Side chains at the interface of a minibinder and a bacterial FHA domain

This site asks a binder to deal with exposed strands, where backbone hydrogen-bonding groups and small hydrophobic patches lie among charged arginines. The target is a bacterial FHA domain-containing protein, and the binder is an 80-residue minibinder. All structures and outcomes here come from computation, with no experiment behind them.

Target sequence: MTITQAAAPTGTAVTIAGTVRTPLTLVRRLTDRQARVGFRVETDAGSYNVHANGILAEMLRLTTHRGDRVIVHGPAVTFSHPAQTIPDLEADSVELDLR

Starting binder: QSMREAIEEFLEEAPGMSEEEKIEAAKRIILEFFLGPPPGELEEYEVEITDDDLKDSMRQIMKLIYGFSEEEIERFMKAL

In silico complex, binder last:
Amino acid sequence: MTITQAAAPTGTAVTIAGTVRTPLTLVRRLTDRQARVGFRVETDAGSYNVHANGILAEMLRLTTHRGDRVIVHGPAVTFSHPAQTIPDLEADSVELDLR
Amino acid sequence: QSMREAIEEFLEEAPGMSEEEKIEAAKRIILEFFLGPPPGELEEYEVEITDDDLKDSMRQIMKLIYGFSEEEIERFMKAL
Repeated sequence: MTITQAAAPTGTAVTIAGTVRTPLTLVRRLTDRQARVGFRVETDAGSYNVHANGILAEMLRLTTHRGDRVIVHGPAVTFSHPAQTIPDLEADSVELDLR
Repeated sequence: QSMREAIEEFLEEAPGMSEEEKIEAAKRIILEFFLGPPPGELEEYEVEITDDDLKDSMRQIMKLIYGFSEEEIERFMKAL
């Protein structure tokens, strides 16, 4: 069962392929230590503010660095804040793009 | 609150902050505006980032996600 929040999964599922342009920033929820990461992925069509949670976040922090090419899948593209110019994407998978 | 408003508040408050307080304030801005718990309910998070990575991440977020000018970014970085 995929865990989603009511505000996040309102759009169309997307797949993007692009280059990681920021360091991966990790945060941990104090109540249960669940990991969350954020990083920007630049594609030919635009950039995305990508987030991942849990074991995916843990694995990405260890394996994924600025400059890597990745393929990201997620259920919806959203905007969380006023004047945000780059959409958010909550990833349900991220793969290294070795092509 | 917009990220612009949060940055302006930081700049107003920074002269009275210790270095540790400034770092923690910047971490809270990153948490809310870059990593915010979407669909965000209030949750307590700890930010695991080095000071150098923090500055780099903030610069990228301000420039590329929120469209701040280089002058605005340098003003923030000087205060941090």

In the starting model, the binder's second helix sets Phe34 and Leu35 against the target's sheet. Its short strand and the residue just before it pair with target Leu26 through Leu30, and its fourth helix reaches target Thr22, Arg40 and Thr85.

In the first round, if we introduce phenylalanine 34 to valine and glutamate 43 to leucine, we see looser predicted binding. Phe34 covers target Gly38, Phe39 and Asn49, while Glu43, in the third helix, has no steady partner. The variant cannot be placed confidently. Valine may be too short for that patch, but the edits are not separated.

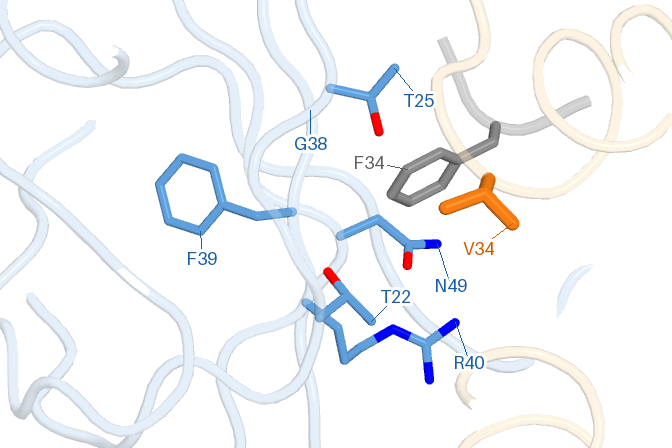
Phenylalanine 34 to valine, with the old side chain gray, the new one orange, and target residues including Gly38, Phe39 and Asn49 blue. The close-ups each come from a single predicted structure, whose polar contacts are dashed; the text goes by what most predictions agree on, which may be fewer bonds.

We try tyrosine 45 to tryptophan with tyrosine 66 to glutamine, and modelled binding drops. Tyr45 lies along target Val27, Arg28 and Arg29, and Tyr66, in the fourth helix, meets target Gln84. With no reliable structure for the variant, either added bulk at 45 or the lost ring at 66 could be responsible.

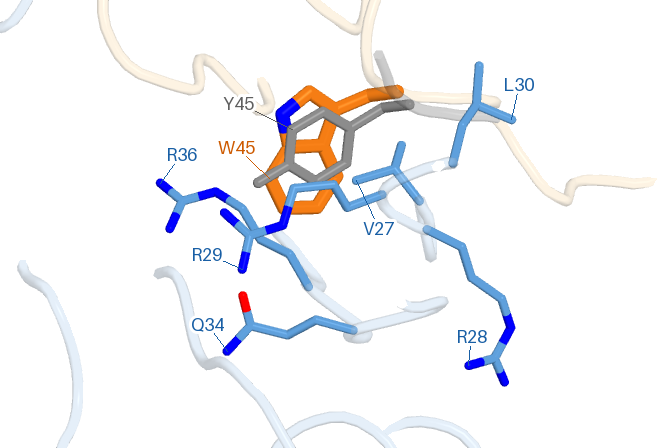
Tyrosine 45 to tryptophan, beside target Val27, Arg28 and Arg29.

With glutamate 46 to arginine, the binder is expected to bind less avidly. This strand residue pairs its backbone with target Arg28 and forms a salt bridge to target Arg33. The new contacts are uncertain, but a positive charge here would plausibly turn attraction into repulsion.

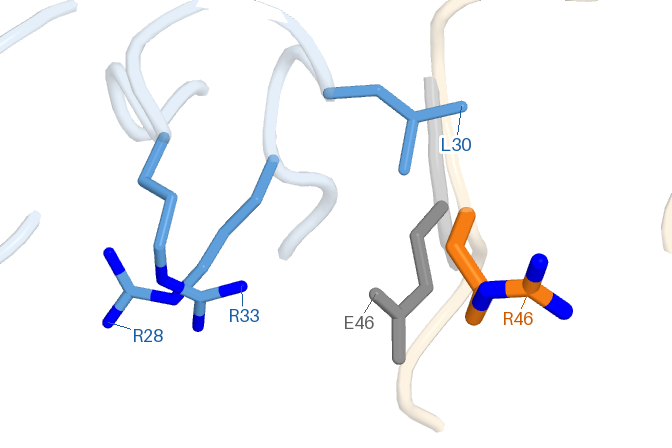
Glutamate 46 to arginine, with target Arg28, Leu30 and Arg33.

The computed verdict on proline 39 to glutamine plus tyrosine 45 to phenylalanine is essentially unchanged binding. In the third helix, Gln39 grazes target Arg29, where proline had no lasting contact. Phe45 keeps the tyrosine's partners, suggesting that the hydroxyl is dispensable, while binder Phe34 loses its backbone hydrogen bond to target Asn49. The start remains the best design so far.

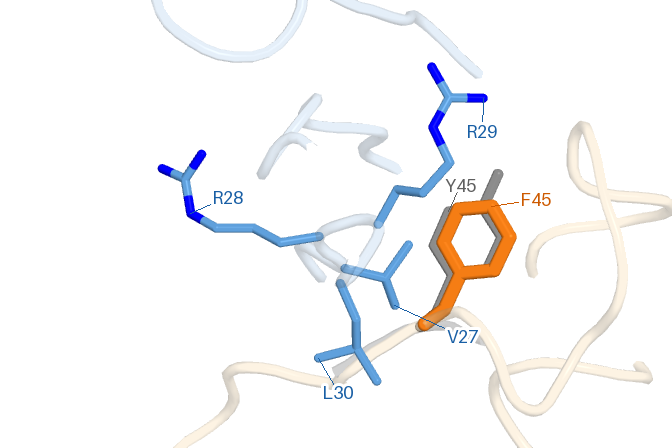
Tyrosine 45 to phenylalanine, against target Val27 through Leu30.

As I read the prediction, glutamate 32 to histidine is a loss for binding. Glu32, in the second helix, rests against target His81 and hydrogen-bonds to it through the backbone. Histidine could make that bond too, so the side chain presumably matters, but the variant's placement is too uncertain to show how.

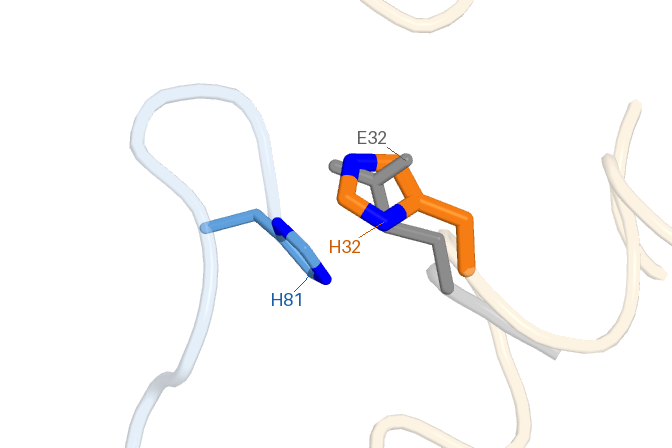
Glutamate 32 to histidine, next to target His81.

The outcome of leucine 64 to asparagine is a much more stable predicted complex. This fourth-helix position stays against target Arg40 and gains a backbone hydrogen bond to target Thr85. A small amide probably suits the arginine's polar surroundings better than leucine and may let the backbone settle closer. Asn64 is carried forward in the best design so far.

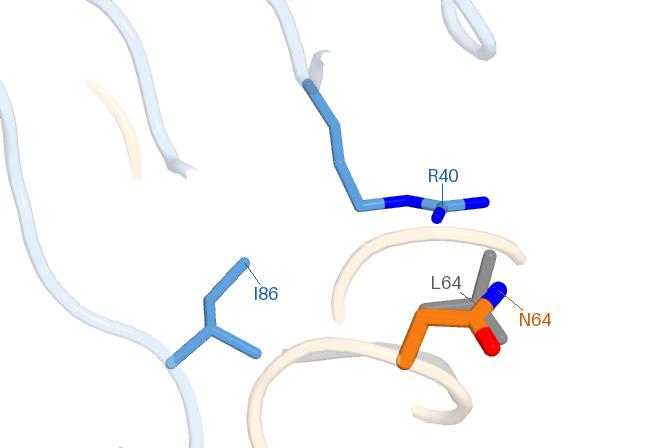
Leucine 64 to asparagine, near target Arg40 and Ile86.

If we now introduce phenylalanine 34 to glycine and glutamate 43 to tyrosine, predicted binding is far looser. Phe34 was touching target Thr25, Gly38, Phe39 and Asn49, whereas Glu43 only brushed target Leu30. No dependable arrangement emerges afterwards. I suspect the missing ring, though again it is not changed alone.

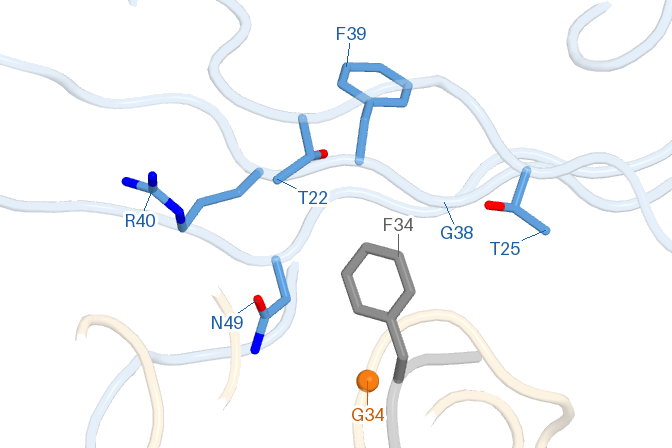
Phenylalanine 34 to glycine, over target Thr25, Gly38, Phe39 and Asn49.

We try leucine 35 to phenylalanine, and binding drops in the model. The ring keeps leucine's contacts with target Thr25, Val27, Arg36 and Val37 and adds Gly38 and His51. Neighbouring binder Phe34, however, loses its backbone bond to target Asn49. Broader contact need not mean a better fit, and the ring may be nudging the helix.

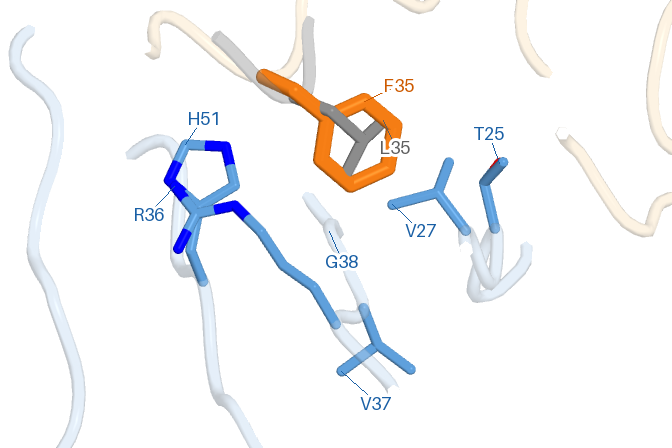
Leucine 35 to phenylalanine, among target Thr25, Val27, Val37 and His51.

With proline 37 to tyrosine, the binder is predicted to bind much as before. This loop position trades target Ser80 for Val27 and Arg36. Elsewhere, binder Ile65 gains target Asn49 and Gln84, while binder Tyr45 loses target Arg28. The changes may simply cancel, and proline stays in the best design so far.

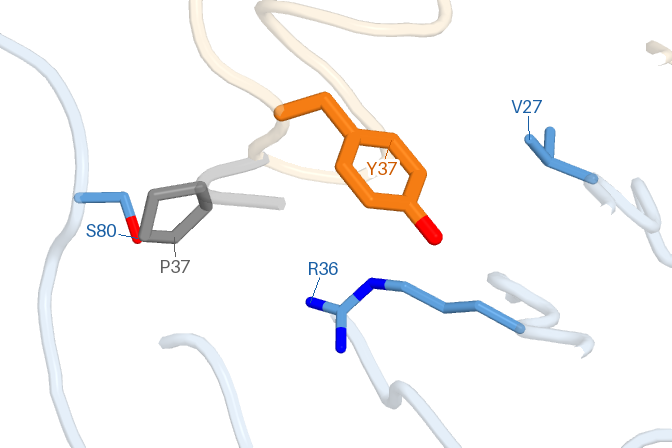
Proline 37 to tyrosine, with target Val27, Arg36 and Ser80.

The computed verdict on tyrosine 45 to leucine is greatly reduced binding. Leucine still reaches target Val27 and Arg29 but no longer Arg28. Since phenylalanine was tolerated, I infer that a flat six-membered ring fits this stretch better than a branched aliphatic group.

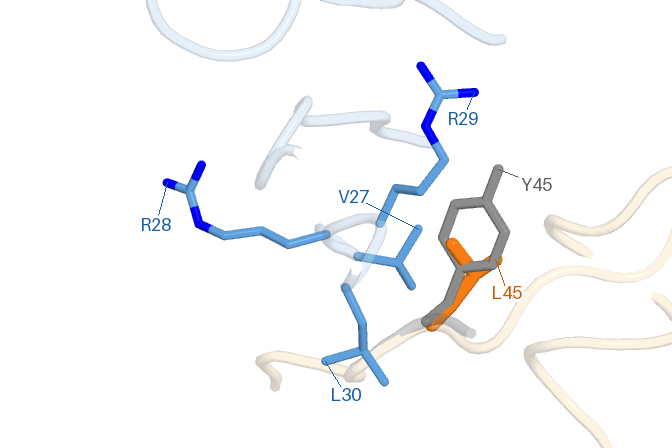
Tyrosine 45 to leucine, alongside target Val27, Arg28 and Arg29.

The way I see the model, glutamate 44 to asparagine is a large loss for binding. Glu44 ends the third helix and bonds to target Leu30, backbone to backbone. The variant has no trustworthy placement, and that main-chain contact does not explain why the side chain matters so much.

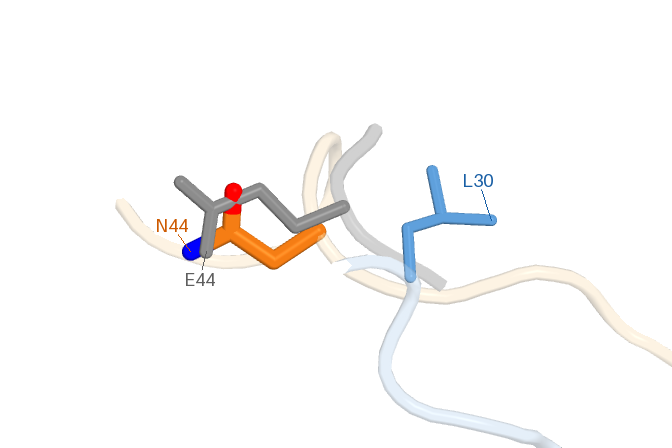
Glutamate 44 to asparagine, beside target Leu30.

The outcome of leucine 35 to tyrosine is a strongly destabilized complex in the prediction. Tyrosine adds a hydrogen bond to target Thr25 and reaches Gly38, but stops leaning on target Arg36 while keeping its backbone bond there. Fitting a larger, hydroxyl-bearing ring may cost more than the new bond repays.

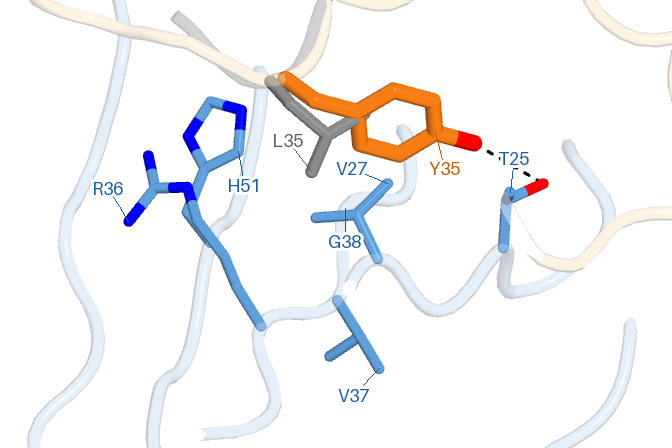
Leucine 35 to tyrosine, with target Thr25, Arg36 and Gly38.

If we introduce glutamate 44 to lysine, we see looser computed binding. The backbone bond to target Leu30 survives, so the contacts offer no explanation. An acid may suit this arginine-rich surface, but charge cannot be the whole story, because neutral asparagine fares worse than lysine.

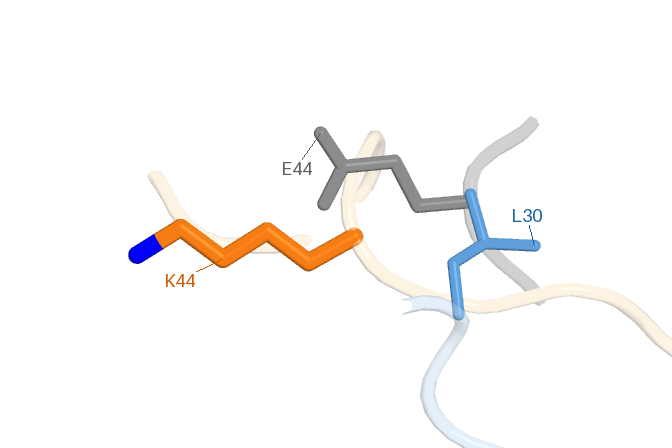
Glutamate 44 to lysine, next to target Leu30.

We try leucine 35 to phenylalanine with glutamate 44 to glycine, and modelled binding drops steeply. Gly44 still bonds to target Leu30, but position 35 loses target Thr25 and its backbone bond to Arg36. Binder Leu31 also leaves target Val27, and binder Glu32 and Phe33 lose interactions with target His81. Phe35 alone was less damaging, so glycine probably adds a cost, perhaps through flexibility.

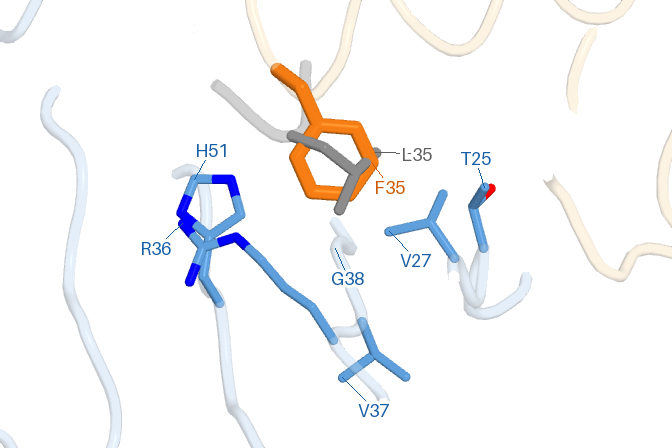
Leucine 35 to phenylalanine, near target Thr25, Val27, Arg36 and His51.

With aspartate 56 to glutamate, the binder is expected to bind about as before. This fourth-helix acid keeps its salt bridge to target Arg66 and its contact with Pro23, and the longer chain now also lies against that arginine. Contacts elsewhere shift both ways. Either acid seems to serve, and Asp56 stays.

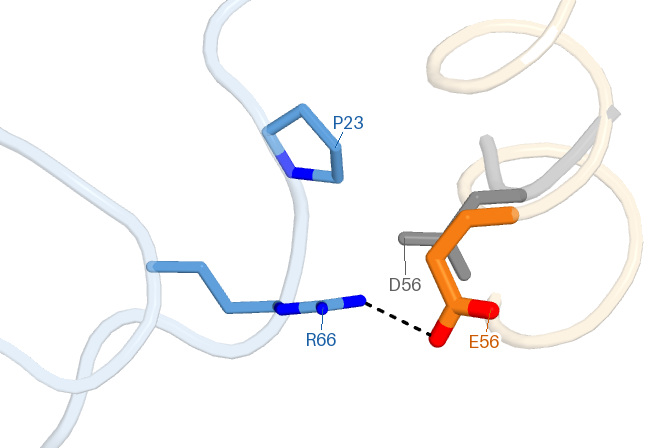
Aspartate 56 to glutamate, with target Pro23 and Arg66.

The computed verdict on leucine 35 to phenylalanine plus serine 57 to leucine is improved binding. Ser57, in the fourth helix, only skimmed target Pro23 and Thr25, whereas leucine sits firmly against Thr25. Phe35 keeps the old contacts and adds target Gly38, although binder Asn64 loses its bond to target Thr85. Phe35 alone hurt this same design, so Leu57 makes the difference, perhaps by filling space beside the ring. Whether it would help without Phe35 is untested. Both edits join Asn64 in the best design so far.

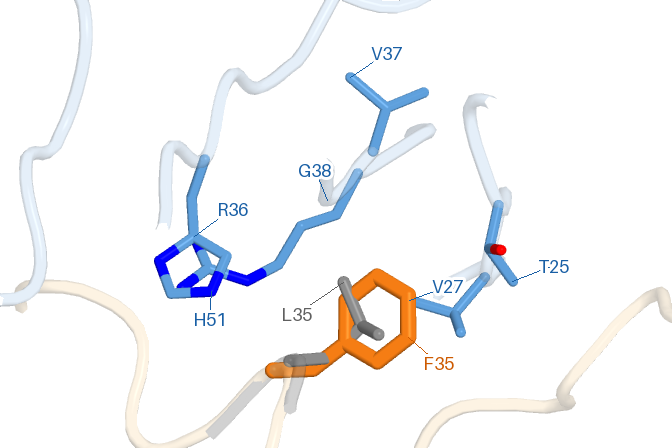
Leucine 35 to phenylalanine, against target Thr25, Val27, Val37 and Gly38.

As I read the prediction, phenylalanine 33 to asparagine is a heavy loss for binding. Phe33, in the second helix, lies against target His81, and the variant finds no convincing position on the target. A small amide probably cannot replace that ring-to-ring contact.

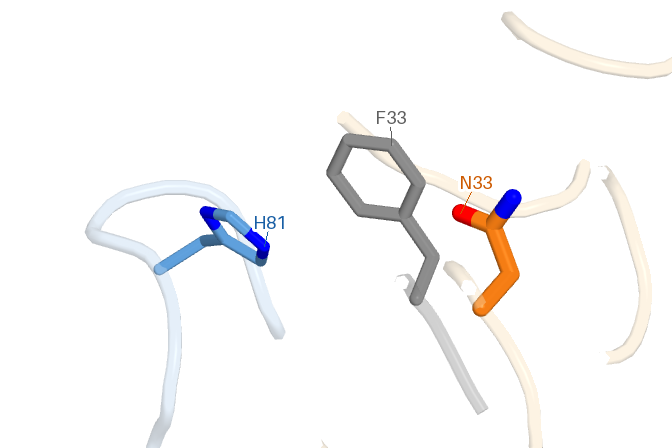
Phenylalanine 33 to asparagine, beside target His81.

The outcome of proline 37 to tyrosine, now alongside Phe35 and Leu57, is a far more stable predicted complex. Proline lightly touched target Arg36, Ser80 and Glu90, and tyrosine only grazes target Val27 and Arg36. Elsewhere, binder Phe35 gains target His51, binder Asp53 regains target Pro23, and binder Asn64 hydrogen-bonds to target Arg40. Against that, Phe35 loses its backbone bond to target Arg36, and binder Tyr45 leaves target Arg28 and Arg36. Tyrosine's own contacts do not explain the gain. Since the edit was neutral earlier, replacing proline may let this particular interface reseat. Tyr37 is kept.

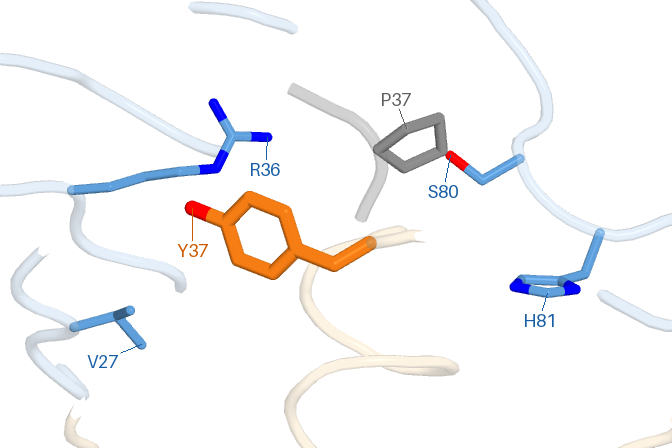
Proline 37 to tyrosine, near target Val27, Arg36, Ser80 and His81.

The best design overall carries Phe35, Tyr37, Leu57 and Asn64. Its interface is confidently modelled, and its predicted binding ranks far above the start.

Final binder: QSMREAIEEFLEEAPGMSEEEKIEAAKRIILEFFFGYPPGELEEYEVEITDDDLKDLMRQIMKNIYGFSEEEIERFMKAL

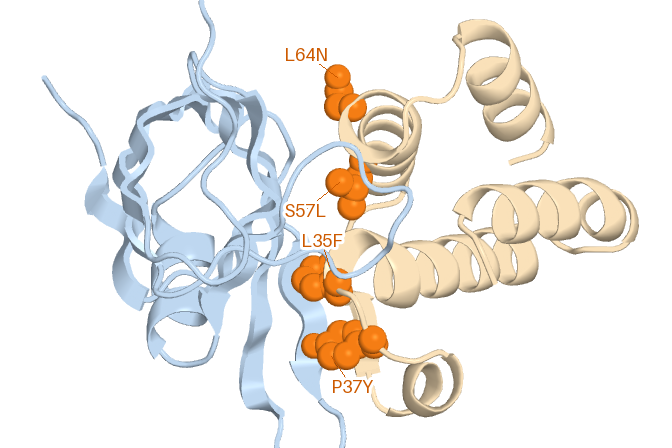
The whole final complex, with the target pale blue, the binder pale orange and side chains that differ from the start as orange spheres.

Against this target, the predictions favor a binder strand that pairs with the target's backbone and offers acids to its arginines. Binder Glu46 meets target Arg33, and the unedited Glu48 meets target Arg28, Arg33 and Arg61. Glutamate is also preferred at binder position 44, tyrosine or phenylalanine at 45, and either acid at 56. In the second helix, they favor Glu32 and Phe33 by target His81, and probably a ring at 34 over target Gly38. In the fourth, they favor polar Asn64 by target Arg40, with binder Ile65 bonding to target Thr85 through its backbone.

The predictions argue against positive charge at binder positions 44 and 46, asparagine at 33 or 44, histidine at 32, leucine at 45, tyrosine at 35 and probably glycine at 44. They favor Phe35 only in the company of Leu57, and Tyr37 only once that pair is present, so those side chains are best chosen together.